The starting design is a nanobody that sits against the strands and loops of a bacterial Imm33-like domain-containing protein.

Target sequence: MKDHSKINSLQKEKCTLAGSPESYPDESLKIGIALQTKGKQPVTGMRSHPENGTAGWYIWAGEYSEDPDFFKPIHIGHVPDVWPALMPYLALAPGYRFIIDNEGYEDIWHEPVITKK

Starting nanobody: QVQLVESGGGMVQPGGSLRLSCAASGFTFRDAAMSWVRRAPGKGPEWVSTITPRGDRKYYADSVKGRFTISRDNAKNTLYLQMNSLKPEDTALYYCARGHRPYLSTGGLDHWGQGTQVTVSS

Modelled complex:
Amino acid sequence: MKDHSKINSLQKEKCTLAGSPESYPDESLKIGIALQTKGKQPVTGMRSHPENGTAGWYIWAGEYSEDPDFFKPIHIGHVPDVWPALMPYLALAPGYRFIIDNEGYEDIWHEPVITKK
Amino acid sequence: QVQLVESGGGMVQPGGSLRLSCAASGFTFRDAAMSWVRRAPGKGPEWVSTITPRGDRKYYADSVKGRFTISRDNAKNTLYLQMNSLKPEDTALYYCARGHRPYLSTGGLDHWGQGTQVTVSS
Repeated sequence: MKDHSKINSLQKEKCTLAGSPESYPDESLKIGIALQTKGKQPVTGMRSHPENGTAGWYIWAGEYSEDPDFFKPIHIGHVPDVWPALMPYLALAPGYRFIIDNEGYEDIWHEPVITKK
Repeated sequence: QVQLVESGGGMVQPGGSLRLSCAASGFTFRDAAMSWVRRAPGKGPEWVSTITPRGDRKYYADSVKGRFTISRDNAKNTLYLQMNSLKPEDTALYYCARGHRPYLSTGGLDHWGQGTQVTVSS
């Protein structure tokens, strides 16, 4: 196992601040990410129930889109390379959501998992 | 009873300005993120702008950025949209909507007003 102790400490701190159980996803699991939106503000993440090789995360920046290709799967192990700012939030348990921006805005809360459509 | 009542729409020439207002009642206005959404003729709803509960963050669709300014007066329970440099493409029914959180979408909005019409035409 690679040494991710600094990242895990950041993840634990976010879970503690939010009142979330710690739910560390395996690096081989996938998340839905709108990587083409990186750089826009704010960043929104929602964690649904993990299933079938996913950790349940759907993450985007700026305006949400209903385009069926808006989210694309990536392995969690690639997130540090492509969008490292997300890493502290990924251990928030299913049902947790966040909205953050690049000027210090941060809101983390829990909602029941919502079935699309 | 949540109510959102928009006003300030009208007919203007391209390059003109309008200021929309939305009077809110029936909930704690200062605790909710608020949005403007528009619906052009024959089209679905389009997110325009969102403001956080305290007004410390404001977000805009790319199509209106630099021309529109969202603001709120929490003492008067009123949301505003200052629209400058209006284009024919801005013609739409404009809705005030509540989302509680500043999602930048139409999907997180749980209450909508009746809308106020903005028509930009020569």

Numbering is sequential along each chain, not by an antibody scheme. The binder's CDR3 supplies most of the interface, with R101 to S105 spanning target residues that include P42, Y64, I99 and W109. In CDR2, T52 and R57 meet target Y105, and Y59 meets target Q41 and P42. Framework W47 rests on target E63. All structures and binding effects here are computed rather than measured.

## Y103E

Binder Y103 lies against target T44, M46, I99 and W109 and hydrogen-bonds to R97. How does Y103E affect recognition of the target?

Predicted recognition suffers, and the starting design remains the current lead. The mutant has no reliable pose, but a charged glutamate probably makes a poor substitute for a ring on this largely nonpolar patch.

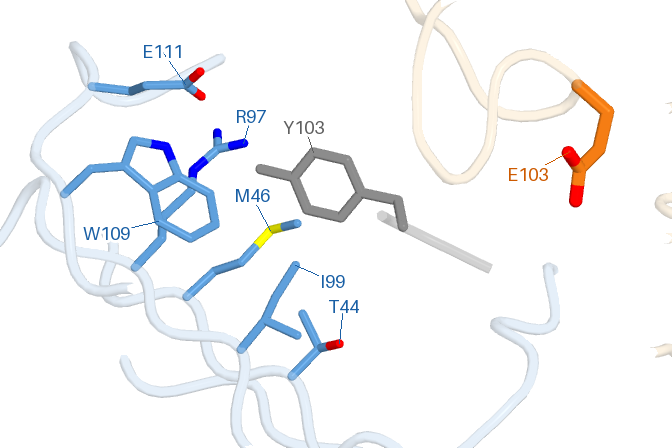
Y103E near target T44, M46, R97, I99 and W109, with the old side chain gray, the new one orange and target residues blue. Dashes in these pictures mark polar contacts in a single prediction; the text counts only contacts that most of the models share.

## R101P

Binder R101 touches target W109 and forms a salt bridge with D107. Briefly, what does R101P do to binding?

It impairs predicted binding. The nanobody docks differently, and the proline makes no lasting target contact. Losing the charge pair and constraining the backbone may both contribute.

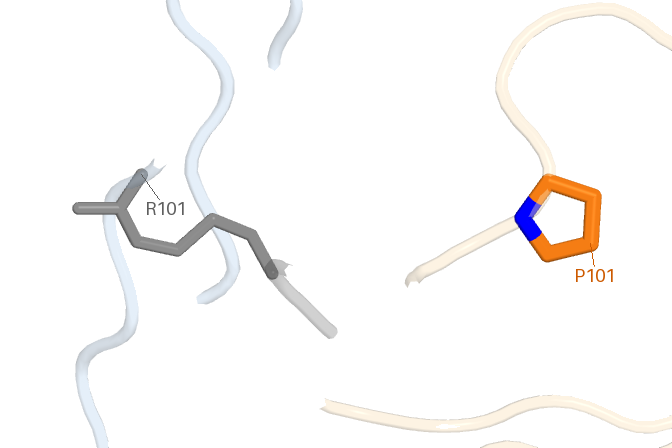
R101P, with the earlier binder laid onto the mutant's pose.

## R101Y

Does R101Y, which puts an aromatic ring in place of the arginine beside target D107 and W109, sacrifice binding strength?

Yes, predicted strength falls. The mutant cannot be placed with confidence. Tyrosine could in principle lie against tryptophan, but it lacks the positive charge that seems to suit target D107.

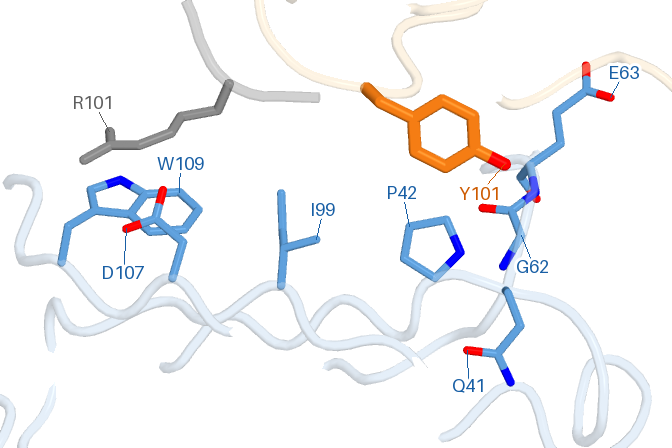
R101Y, with target residues including I99, D107 and W109.

## P102S

Binder P102 nestles against target I99 and Y105. What is the call on P102S: keep, cut or indifferent?

Cut; modelled binding worsens sharply, and no dependable pose emerges. Small, polar serine probably gives up both the nonpolar contact and the backbone restraint of the proline ring.

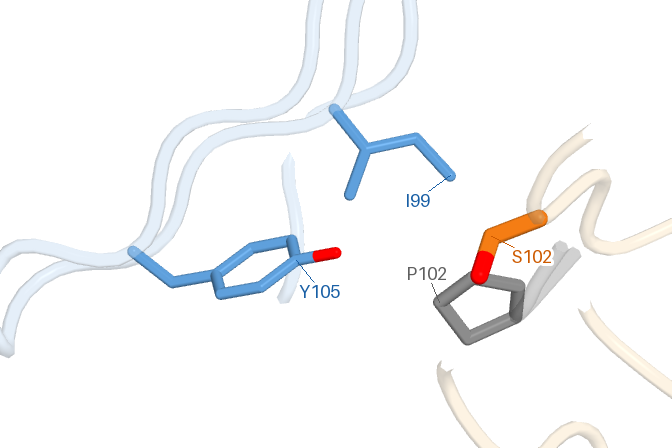
P102S beside target I99 and Y105.

## R101M

R101M gives the binder a long, neutral side chain where arginine meets target D107 and W109. Should we expect a boost in binding?

No, expect a decline. The new contacts are uncertain, but length and flexibility alone appear unable to replace arginine's salt bridge.

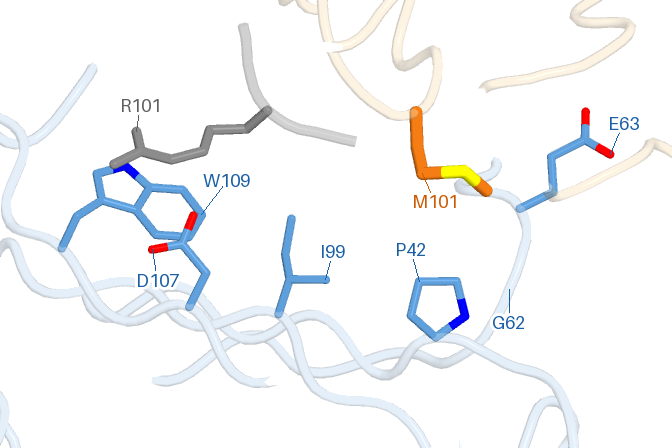
R101M, with target residues including I99, D107 and W109.

## L109A

Binder L109, in CDR3, has no persistent contact with the target. What does L109A do to the interaction?

It loosens the predicted interaction and leaves the pose unsettled. Target contacts do not explain this; the leucine may help support the loop from within the nanobody.

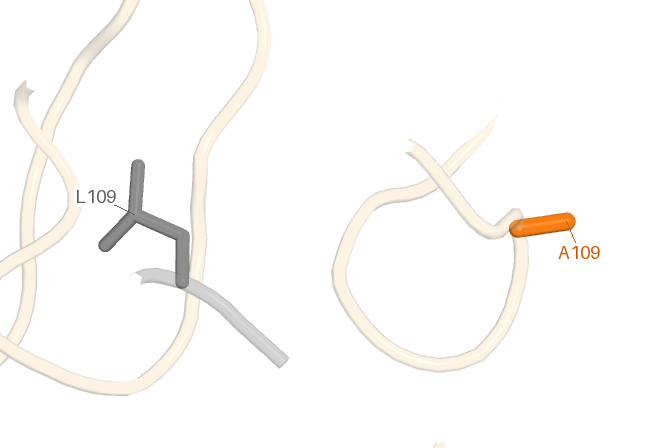
L109A, with no target residue near enough to draw.

## L104S

Binder L104 rests on target P42 and G62, and its backbone hydrogen-bonds to that of target Y64. How does L104S affect recognition?

Predicted recognition suffers badly, with no trustworthy pose. Serine can still make backbone hydrogen bonds, so the likelier cause is the loss of leucine's hydrophobic bulk.

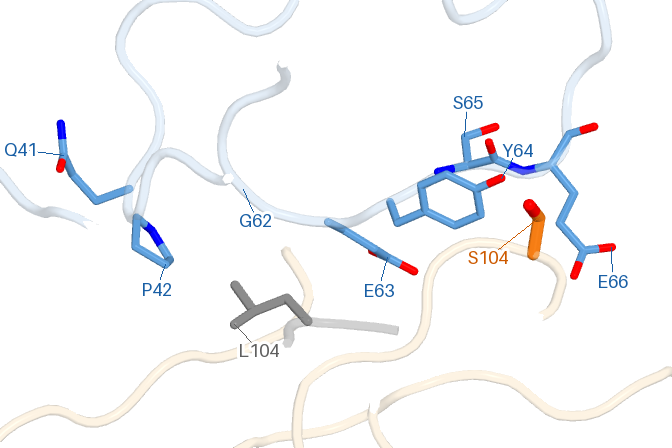
L104S, with target residues including P42, G62, E63 and Y64.

## R57H

Binder R57, in CDR2, touches target Y105, forms a salt bridge with D101 and hydrogen-bonds to the backbone of E103. In short, what does R57H mean for binding?

It improves predicted binding, and this mutant becomes the current lead. H57 hydrogen-bonds to target D101 and lies against E103 and Y105. A compact polar ring may fit here well enough to outweigh the lost salt bridge.

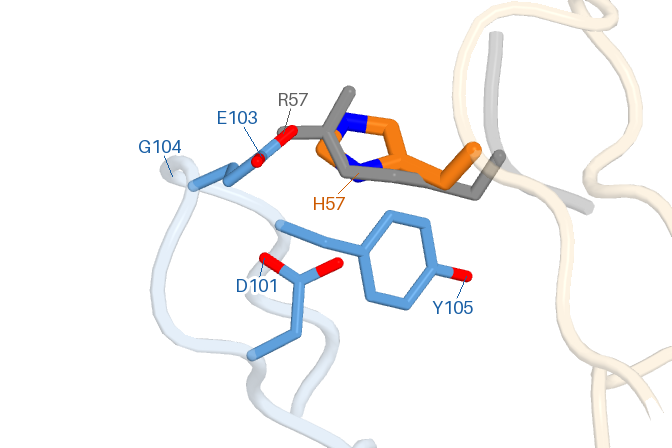
R57H among target D101, E103, G104 and Y105.

## L104G

In the current lead, binder L104 touches target P42, G62 and E63 and keeps its backbone bond to Y64. Does L104G cost binding strength?

Yes, predicted strength drops steeply. The pose is uncertain, but removing the side chain probably strips away packing and makes the loop floppier.

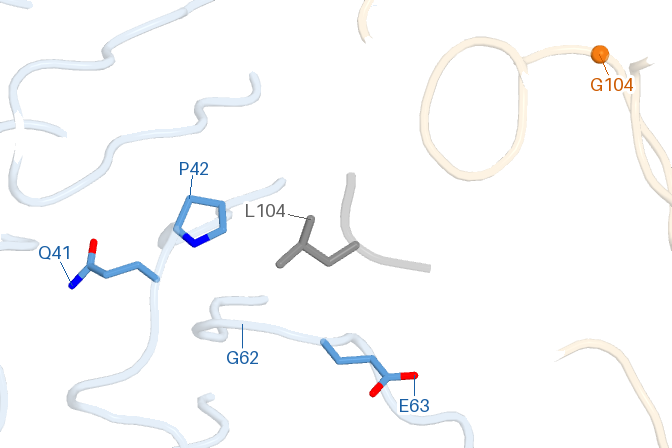
L104G near target Q41, P42, G62 and E63.

## H100D

Binder H100, in CDR3, makes no regular contact with the target. Is H100D one to keep, cut or shrug at?

Keep; computed binding improves, and the mutation joins R57H in the current lead. D100 has no stable target contact either, so contacts do not explain the gain. An effect on loop shape or charge balance is possible.

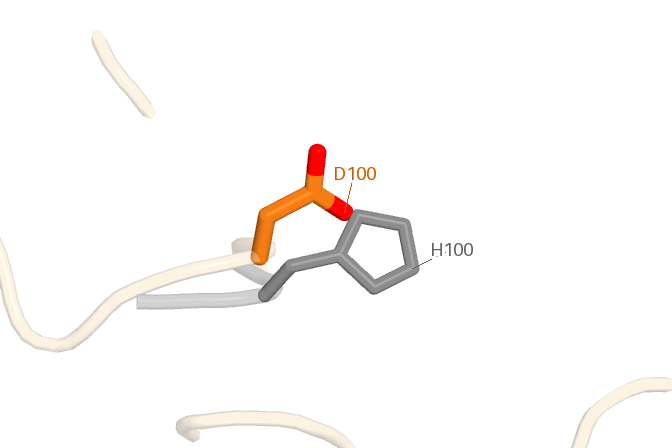
H100D, with no target residue close enough to show.

## H57R

Binder H57 hydrogen-bonds to target D101 and touches E103 and Y105. Should restoring arginine with H57R boost binding?

No, a decline is predicted, so histidine stays. Arginine forms salt bridges with both target D101 and E103, bonds to the E103 backbone and touches Y105. These charge pairs may not repay the cost of shedding water and ordering a long side chain.

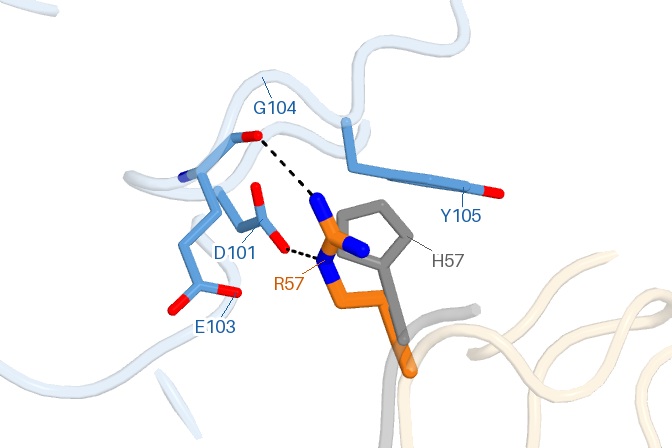
H57R among target D101, E103, G104 and Y105.

## A32Y

Binder A32, in CDR1, does not consistently touch the target. What happens to the interaction with A32Y?

The modelled interaction loosens greatly. There is no reliable pose to explain why, though a bulky ring might crowd the neighbouring binder loops.

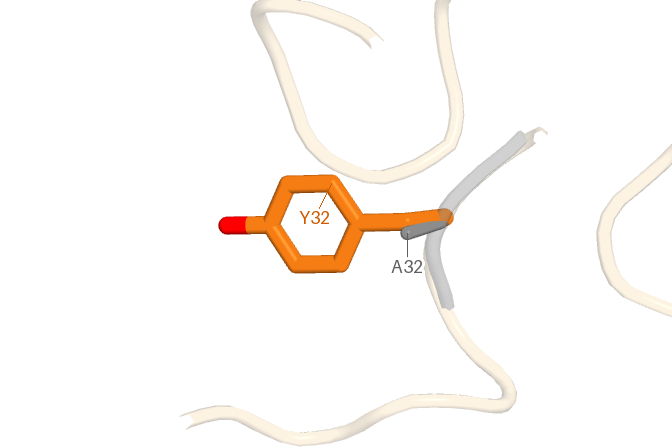
A32Y, with no target residue near enough to draw.

## L104P

Binder L104 contacts target P42, G62 and E63, with a backbone hydrogen bond to Y64. What is the effect of L104P on recognition?

Predicted recognition looks essentially the same, and the current lead keeps leucine. Proline preserves the packing but, having no backbone NH, loses the hydrogen bond. Binder S105 also loses contact with target Y64, while binder D62 gains a salt bridge with target K40. Set beside serine and glycine, this suggests that nonpolar packing matters most here, although the new bridge may offset some loss.

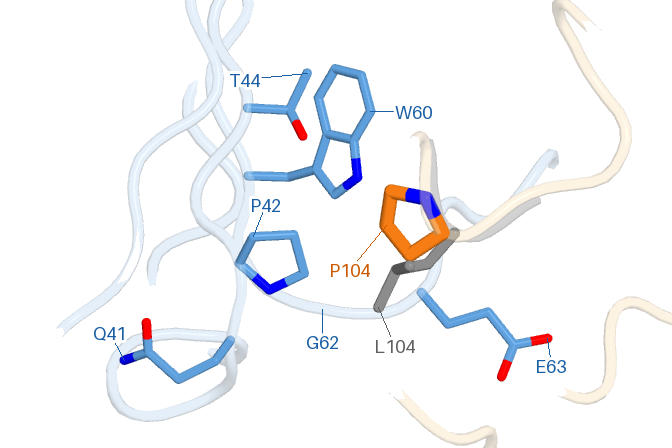
L104P, with target residues including P42, G62 and E63.

## R101Y in a new background

With H57 and D100 in place, binder R101 still pairs with target D107 and touches W109. Does R101Y sacrifice strength in this setting?

Yes, the predicted loss is large, and the pose is again unresolved. The missing salt bridge remains a likely cause.

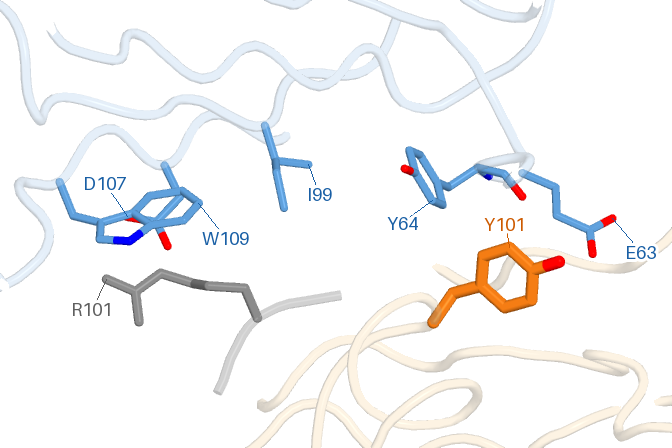
R101Y near target E63, Y64, I99, D107 and W109.

## G108F

Binder G108, in CDR3, has no sustained target contact. Keep, cut or indifferent on G108F?

Keep; predicted binding improves, and the mutation enters the current lead. F108 reaches target M46 and Y64. Methionine and tyrosine are good partners for an aromatic ring, so added nonpolar packing probably explains the gain.

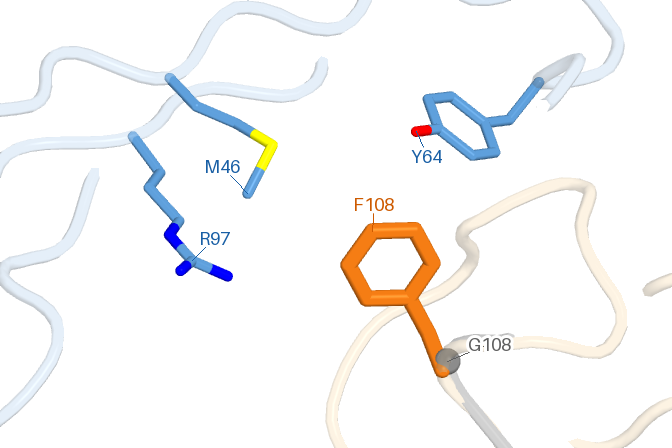
G108F beside target M46, Y64 and R97.

## P102I

Binder P102 still sits against target I99 and Y105. Should we expect P102I to strengthen binding?

No, expect it to weaken. Isoleucine touches the same residues, but binder R101 loses its packing against target D107. Nonpolar bulk seems to replace proline only in part, perhaps because the ring also positions its neighbour.

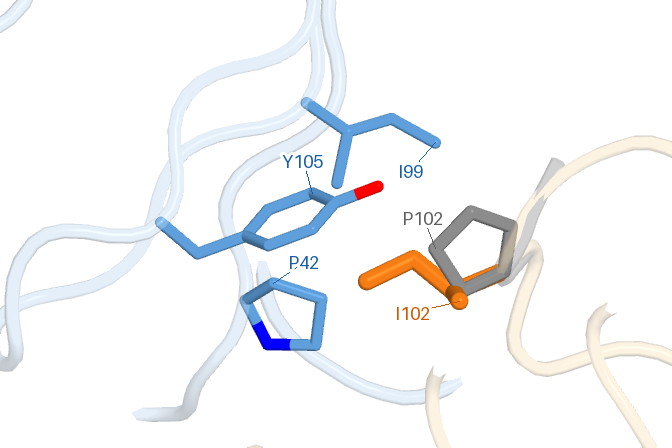
P102I near target P42, I99 and Y105.

## What this target wants

The best design carries R57H, H100D and G108F. Its predicted binding is far better than that of the start, and its interface is modelled with confidence.

Final nanobody: QVQLVESGGGMVQPGGSLRLSCAASGFTFRDAAMSWVRRAPGKGPEWVSTITPRGDHKYYADSVKGRFTISRDNAKNTLYLQMNSLKPEDTALYYCARGDRPYLSTGFLDHWGQGTQVTVSS

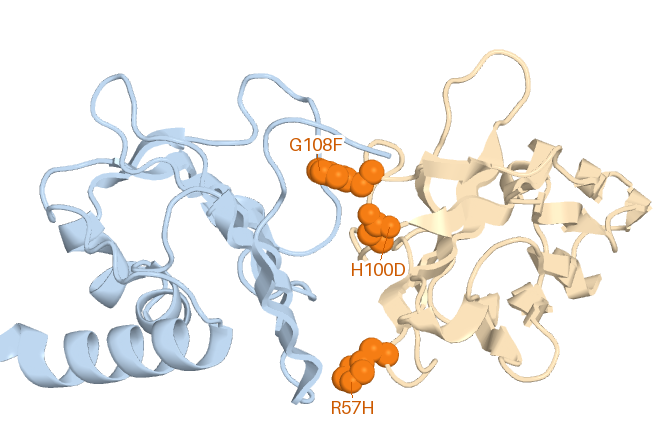
The whole final complex, with the target pale blue, the binder pale orange and the side chains changed from the start as orange spheres.

The predictions favor a binder whose CDR3 carries the interface. They prefer a positive arginine at 101 for target D107 and W109, and a rigid proline at 102 for target I99 and Y105. Binder position 103 suits tyrosine, which both packs and hydrogen-bonds to target R97, while 104 suits nonpolar leucine or proline against target P42 and G62.

Around this core, they favor phenylalanine at binder 108 to cover target M46 and Y64, and histidine over arginine at binder 57 beside target D101. Aspartate is preferred to histidine at binder 100, for reasons the contacts leave open.

In the binder, the predictions argue against neutral replacements at 101, serine or isoleucine at 102, glutamate at 103, and serine or glycine at 104. They also discourage enlarging A32 to tyrosine or trimming L109 to alanine, even though neither original residue steadily touches the target.